Student: The target is a DUF1488 family protein from an unclassified Caballeronia, possibly just one domain of it.

Target sequence: MELPINQPPLRLTKRGVEFSVMRNNQSIACVMKIEALQQFFWLEPSAADQRILRCFLDGRARIFAVAERKTPICSDNSILLTAKDFRRH

Starting nanobody: EVQLVESGGGVVQPGGSLRLSCVASRILSEMSPLAWYRQTPGNQRDWLATIVGDYPPMYADSVKGRFTVSRDNAKNTVYLQMNSLRPEDTALYYCRDDQGDYWGQGTLVTVSS

Predicted starting complex, target first:
């Protein structure tokens, strides 16, 4: 039974690590793909859930900075972070 | 399957303080994100604060500087210290295990002269 909340929580799901950023006083839903953690944050293959969350939190400064700059997808007003978002330009 | 029980709510004057507690029915993973929310009638539940392991807590802007979340793993308890309370802080306060999607039943805080 799910109750309404106004901000996506920090949690690990099949989609990746779900979280929120604030932009223009609005909460924007974000997902960090596991593949991005593996490629750019040294997450080992088949890592346990606790390790995945720790990896995310250790990289939080960089992950949030990228999320805050990326344009949300118009159809659902959300941000999906993939490995492409962490490559050098 | 996990029960969360909030306590510590009550009536307090503006400018006052309260400390809320949330006790889990069994040991939660250190890395489970534990969070506080509040709700007024007719509105969604507003996120307030999240604590995960030994990482610095995260806070909503509306409560930053006034509220402090902490945990005591030996007691399987999460706390919310609320200072400088205002009438707009009047709400039903919930704790949640955000990873497991478990909610408490809430504890009422009323800030009124």
């Amino acid at each position: 039974m799910e109750l309404p909340i106004n901000q996506p929580p920090l949690r690990l799901t099949k989609r990746g690590v779900e979280f929120s950023v604030m932009r223009n006083n609005q909460s924007i839903a974000c997902v960090m793909k596991i593949e991005a953690l593996q490629q750019f944050f040294w997450l080992e293959p088949s890592a346990a859930d606790q390790r995945i969350l720790r990896c995310f939190l250790d990289g939080r400064a960089r992950i949030f900075a990228v999320a805050e700059r990326k344009t949300p997808i118009c159809s659902d007003n959300s941000i999906l972070l993939t490995a492409k978002d962490f490559r050098r330009h | 399957e996990v029960q969360l029980v909030e306590s510590g709510g009550g009536v307090v004057q503006p400018g006052g303080s309260l400390r809320l507690s949330c006790v889990a029915s069994r040991i939660l993973s250190e890395m489970s994100p534990l969070a506080w929310y509040r709700q007024t009638p007719g509105n969604q539940r507003d996120w307030l604060a999240t604590i995960v392991g030994d990482y610095p807590p995260m806070y909503a802007d509306s409560v930053k500087g006034r509220f402090t979340v902490s945990r005591d793993n030996a007691k399987n308890t999460v706390y919310l210290q609320m200072n400088s309370l205002r009438p707009e802080d009047t709400a039903l306060y919930y704790c949640r295990d955000d990873q497991g999607d478990y909610w408490g039943q809430g504890t009422l805080v009323t800030v009124s002269s």

Tutor: None of these binders has been made or assayed, so every structure and effect on binding is a prediction.

Student: Numbering each chain sequentially, what does Arg96→Asn do in the nanobody's CDR3?

Tutor: It is strongly disfavored by the calculation. Arg96 sits near the target's Arg11, so removing a positive charge might seem helpful, yet no reliable binding pose remains. The contacts don't explain why, and the starting design stays the baseline.

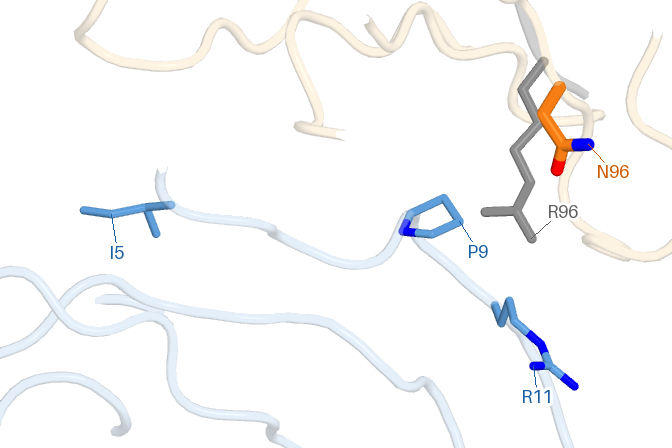
Arg96→Asn near target Ile5, Pro9 and Arg11, with the old side chain gray, the new one orange and the target blue. These views use one predicted model apiece and draw its polar contacts as dashes; the discussion ignores those that don't recur across predictions.

Student: What about Pro33→Ile, Tyr55→Phe, Gly100→Asn and Asp101→Glu together?

Tutor: The set is predicted to be beneficial and becomes the baseline. In CDR1, Ile33 keeps proline's contact with target Leu10 and also reaches Leu53. In CDR2, Phe55 gives up tyrosine's hydrogen bonds to target Arg54 and Asp58 but still rests against both and Leu57. In CDR3, the longer Glu101 reaches target Arg11, while Asn100, like the glycine, makes no lasting contact.

Elsewhere, binder Gln44 and Gln99 gain hydrogen bonds to target Ile5 and Arg11, and Ser29 loses one to target Gln50. Better nonpolar packing may contribute, but no single mutation can take the credit.

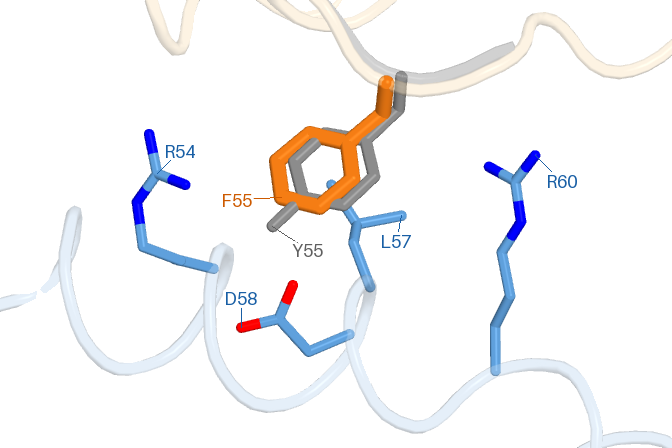
Tyr55→Phe beside target Arg54, Leu57, Asp58 and Arg60.

Student: How does Pro57→Leu fare in CDR2?

Tutor: It is expected to hurt badly. Pro57 only grazes target Arg60, yet with leucine the complex cannot be modelled with confidence. Proline restricts the backbone, so its job may be to shape the loop.

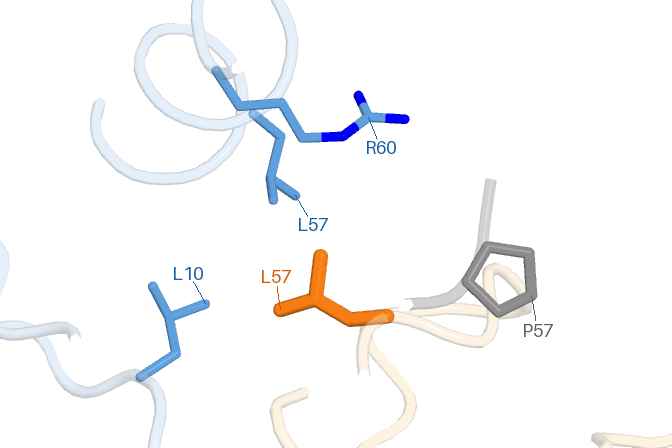
Pro57→Leu near target Leu10, Leu57 and Arg60.

Student: Suppose we combine Phe55→Leu, Met58→Leu, Asp98→Phe and Gln99→Asn.

Tutor: The calculation heavily disfavors that, finding no dependable pose. In the baseline, Phe55 lies on the target's helix, Asp98 meets target Pro9, and Gln99 hydrogen-bonds with target Arg11 and Leu12. A smaller residue at 55 or a shorter amide at 99 could fall short of its partners, though this round cannot separate the causes.

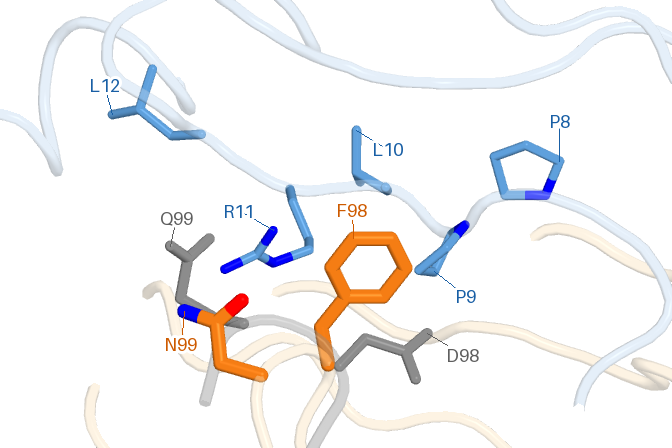
Asp98→Phe and Gln99→Asn overlaid on the baseline pose, by target Pro9, Leu10, Arg11 and Leu12.

Student: And Met58→Glu alone?

Tutor: This CDR2 mutation is predicted to be highly deleterious, with no credible pose left. Met58 brushes target Leu10, Arg60 and Phe64. Glutamate might in principle pair with the arginine, but the other neighbors are hydrophobic, and placing a charge among them may cost too much.

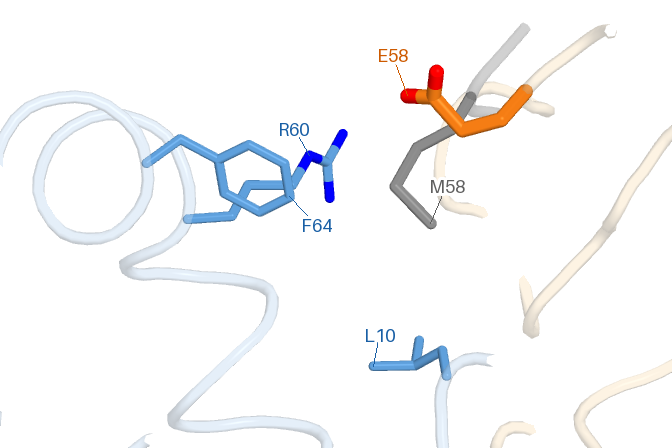
Met58→Glu near target Leu10, Arg60 and Phe64.

Student: What comes of Met31→Phe, Ile33→Leu, Phe55→Tyr and Glu101→Asn?

Tutor: Together they are expected to hurt severely, and the binder's placement becomes uncertain. Met31 normally fits against target Gln50, Leu53 and Arg54, where a rigid ring may be awkward. The set also reshapes the side chain meeting target Leu10, restores the hydroxyl at 55 and removes the acid beside target Arg11. Any of these could contribute.

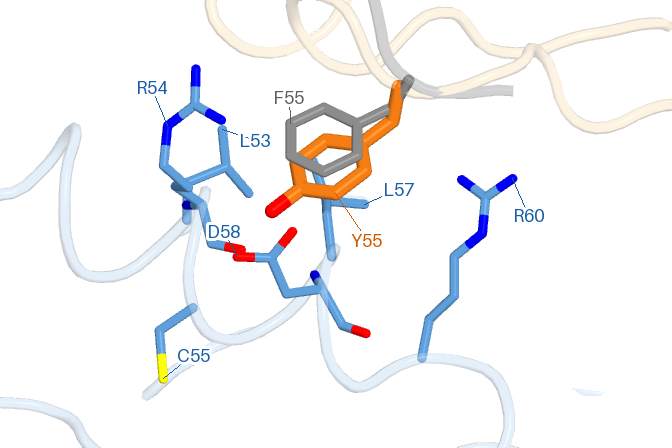
Phe55→Tyr superimposed on the baseline pose, with target Arg54, Leu57, Asp58 and Arg60.

Student: What does the calculation make of Phe55→Gly?

Tutor: It strongly disfavors it, and no convincing pose emerges. Glycine removes the ring that covers target Arg54, Leu57 and Asp58, and it also makes the backbone more flexible. As a lone mutation, it suggests that this helix needs a substantial side chain against it.

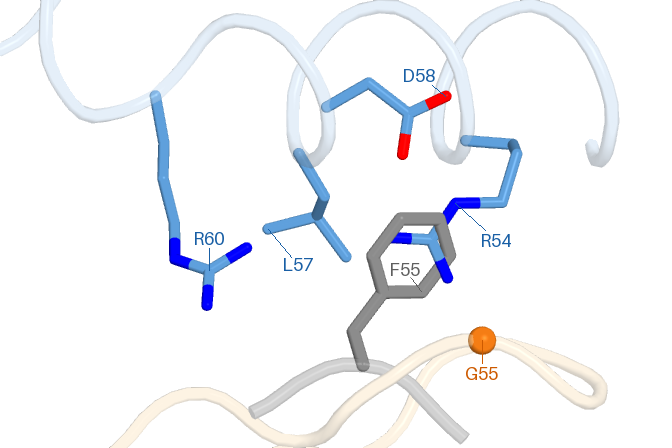
Phe55→Gly beside target Arg54, Leu57, Asp58 and Arg60.

Student: How about Gln99→Leu?

Tutor: That is predicted to be very deleterious, leaving no trustworthy pose. Gln99 bonds to target Arg11 through its own backbone, and to the backbone of target Leu12 through its side chain. Leucine cannot make the latter bond, so a polar tip probably matters here, even beside a hydrophobic residue.

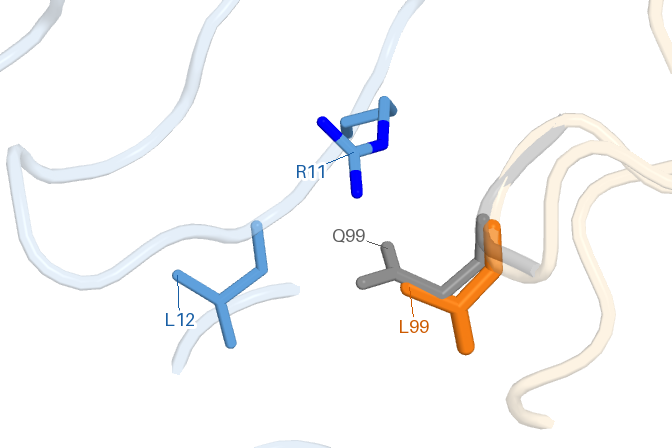
Gln99→Leu placed on the baseline pose, next to target Arg11 and Leu12.

Student: Take Val52→Phe, Phe55→Tyr, Arg96→His and Asp98→Phe as a group.

Tutor: The group is sharply disfavored by the calculation, which settles on no reliable pose. Val52 in CDR2 touches target Leu57, and Asp98 touches target Pro9, so large rings may crowd both spots. Arg96, which skims target Ile5 and Pro9, has already proved sensitive alone. The blame cannot be divided.

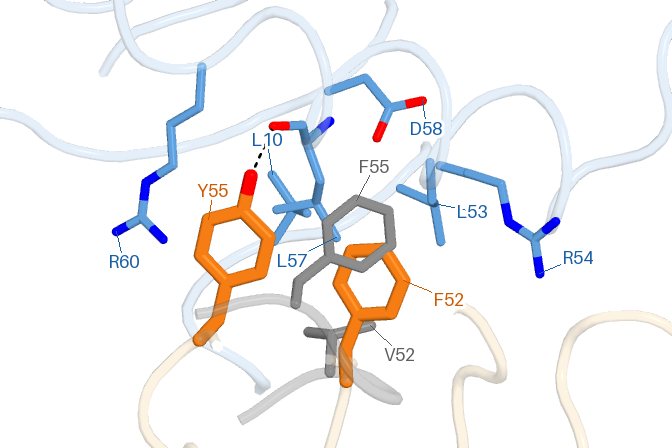
Phe55→Tyr and Val52→Phe near target Leu10, Leu53, Arg54 and Leu57.

Student: What happens with Glu30→Gln in CDR1?

Tutor: It is expected to hurt. Glu30 hydrogen-bonds to target Gln50 in this baseline, whereas Gln30 holds no stable contact. The hydrogen bonds from binder Gln44 to target Ile5 and from Gln99 to target Arg11 also go. The two side chains are similar in size, so the charge probably matters, with target Arg54 nearby.

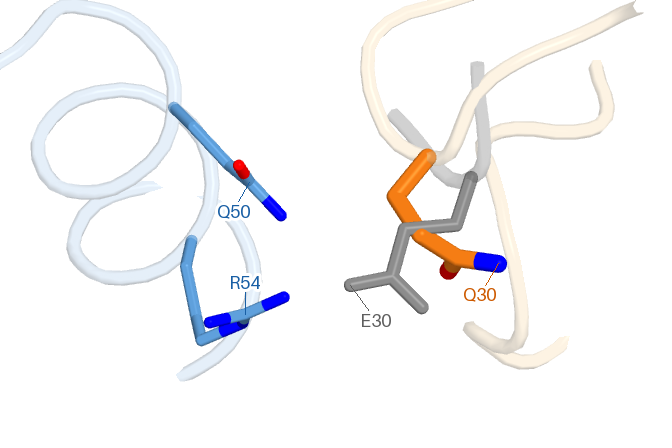
Glu30→Gln with target Gln50 and Arg54.

Student: And Val52→Ile?

Tutor: The prediction is that it is deleterious. Isoleucine keeps the contact with target Leu57 and adds Leu10, but those same Gln44 and Gln99 hydrogen bonds disappear. The extra bulk may nudge the binder out of position, so an added contact need not mean a better fit.

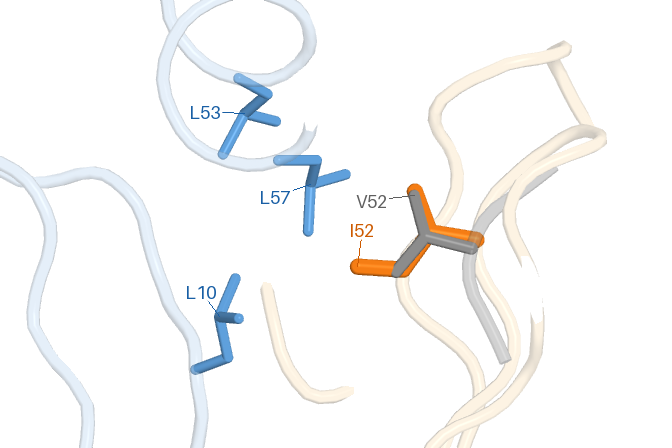
Val52→Ile among target Leu10, Leu53 and Leu57.

Student: Where do Met31→Ile, Ile33→Val, Val52→Ile and Gln99→Tyr lead?

Tutor: They are expected to hurt greatly, and no firm pose results. The mutations at 31, 33 and 52 reshape the surface facing target Leu10, Leu53 and Leu57, while tyrosine replaces the amide that bonds to target Leu12. Ile52 is already unfavorable alone, but the others' shares are unknown.

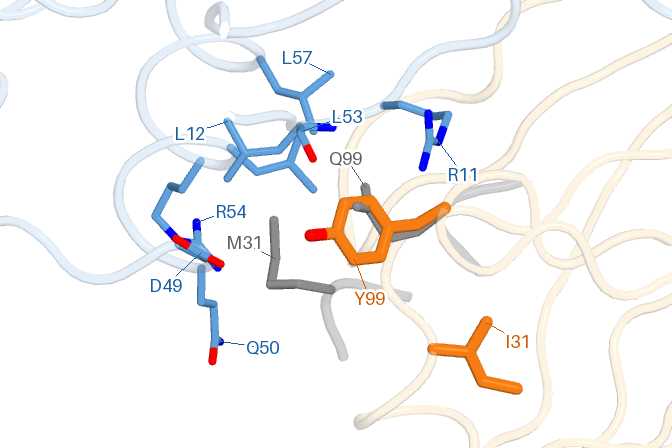
Gln99→Tyr and Met31→Ile mapped onto the baseline pose, with target Arg11, Leu12, Gln50, Leu53 and Arg54.

Student: What about Ser32→Ala in CDR1?

Tutor: It is favored by the calculation and is carried forward as the new baseline. Neither residue has a persistent contact with the target, so the contacts offer no direct explanation. Alanine might help settle the loop between Met31 and Ile33, but that is conjecture.

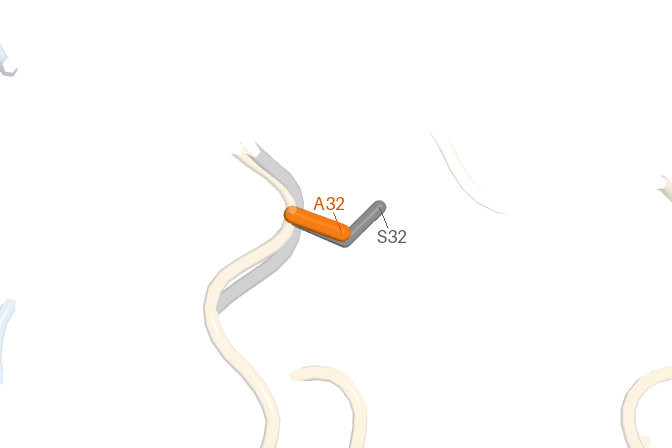
Ser32→Ala, with no target residue near enough to be drawn.

Student: How do Phe55→Tyr, Asp98→Leu, Gln99→Val and Glu101→Asn perform?

Tutor: They are predicted to be strongly deleterious, with no well-defined pose. In this baseline, Glu101 forms a salt bridge with target Arg11, which neutral asparagine cannot do. Valine cannot replace Gln99's side-chain bond to target Leu12 either. Those losses are plausible causes, though the mutations at 55 and 98 may add to them.

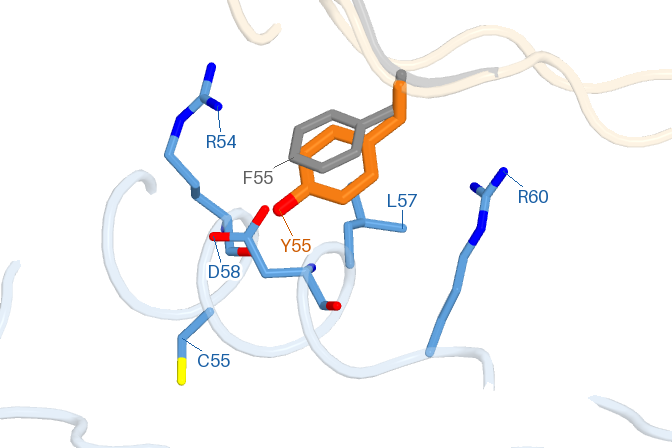
Phe55→Tyr laid over the baseline pose, by target Arg54, Leu57, Asp58 and Arg60.

Student: Consider Ala32→Ser, Ile33→Pro, Phe55→Tyr and Glu101→Asp.

Tutor: The calculation disfavors these reversions by a wide margin. Pro33 keeps target Leu10 but loses Leu53. Asp101 gives up the salt bridge to target Arg11 and sits near the like-charged target Glu2, while binder Glu30 loses its salt bridge to target Arg54. Tyr55 regains hydrogen bonds to target Arg54 and Asp58, without rescuing the set. Only Asn100 now differs from the start, so it seems insufficient to explain the earlier gain.

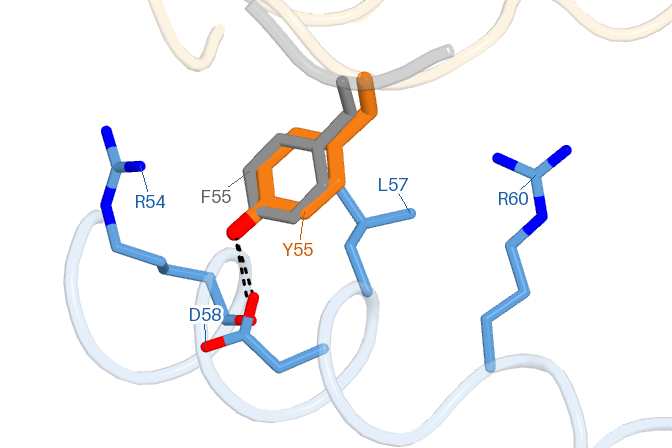
Phe55→Tyr against target Arg54, Leu57, Asp58 and Arg60.

Student: What is the effect of Glu30→Arg?

Tutor: It is expected to hurt. The salt bridge to target Arg54 gives way to two positive charges close together, and a regained hydrogen bond from binder Ser29 to target Gln50 apparently does not compensate. Like the glutamine result, this points to an acid at 30.

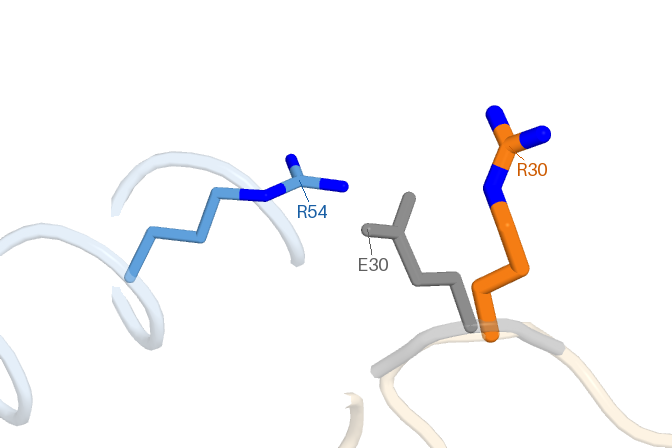
Glu30→Arg next to target Arg54.

Student: Which design comes out best overall?

Tutor: The one carrying Ser32→Ala, Pro33→Ile, Tyr55→Phe, Gly100→Asn and Asp101→Glu. It is predicted to be far better than the start, with a confidently modelled interface.

Final sequence: EVQLVESGGGVVQPGGSLRLSCVASRILSEMAILAWYRQTPGNQRDWLATIVGDFPPMYADSVKGRFTVSRDNAKNTVYLQMNSLRPEDTALYYCRDDQNEYWGQGTLVTVSS

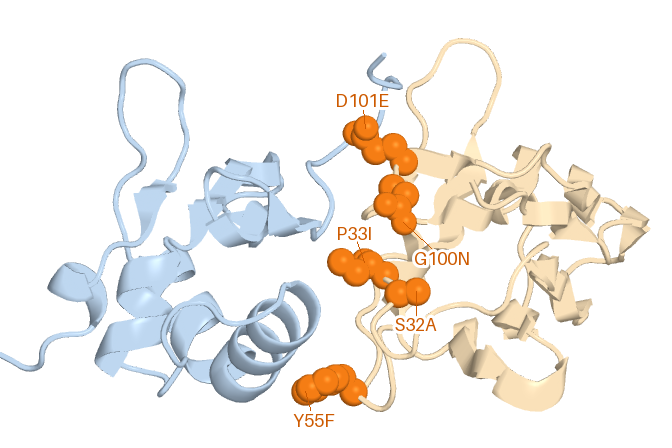
The whole final complex, with the target pale blue, the binder pale orange and side chains that differ from the start as orange spheres.

Student: So what does this target want from a binder?

Tutor: The predictions favor a closely fitted nonpolar surface against target Leu10, Leu53 and Leu57, made of Met31, Ile33, a small Val52 and a ring at 55. They also favor acids facing the target's arginines: Glu30 for Arg54, which binder Asp54 also pairs with, and Glu101 for Arg11. Ile33, Phe55 and Glu101 are supported only as a group.

Gln99 supplies an amide for the backbone of target Leu12. The framework, never varied here, holds target residues 4 to 7 through Tyr37, Trp103 and the stretch from Gln44 to Trp47, partly by backbone hydrogen bonds.

The calculations argue against a neutral or positive residue at 30, extra bulk at 52, glycine at 55, an acid at 58 and leucine at 99. They also favor Ala32 and keeping Pro57 and Arg96, although these touch the target little or not at all.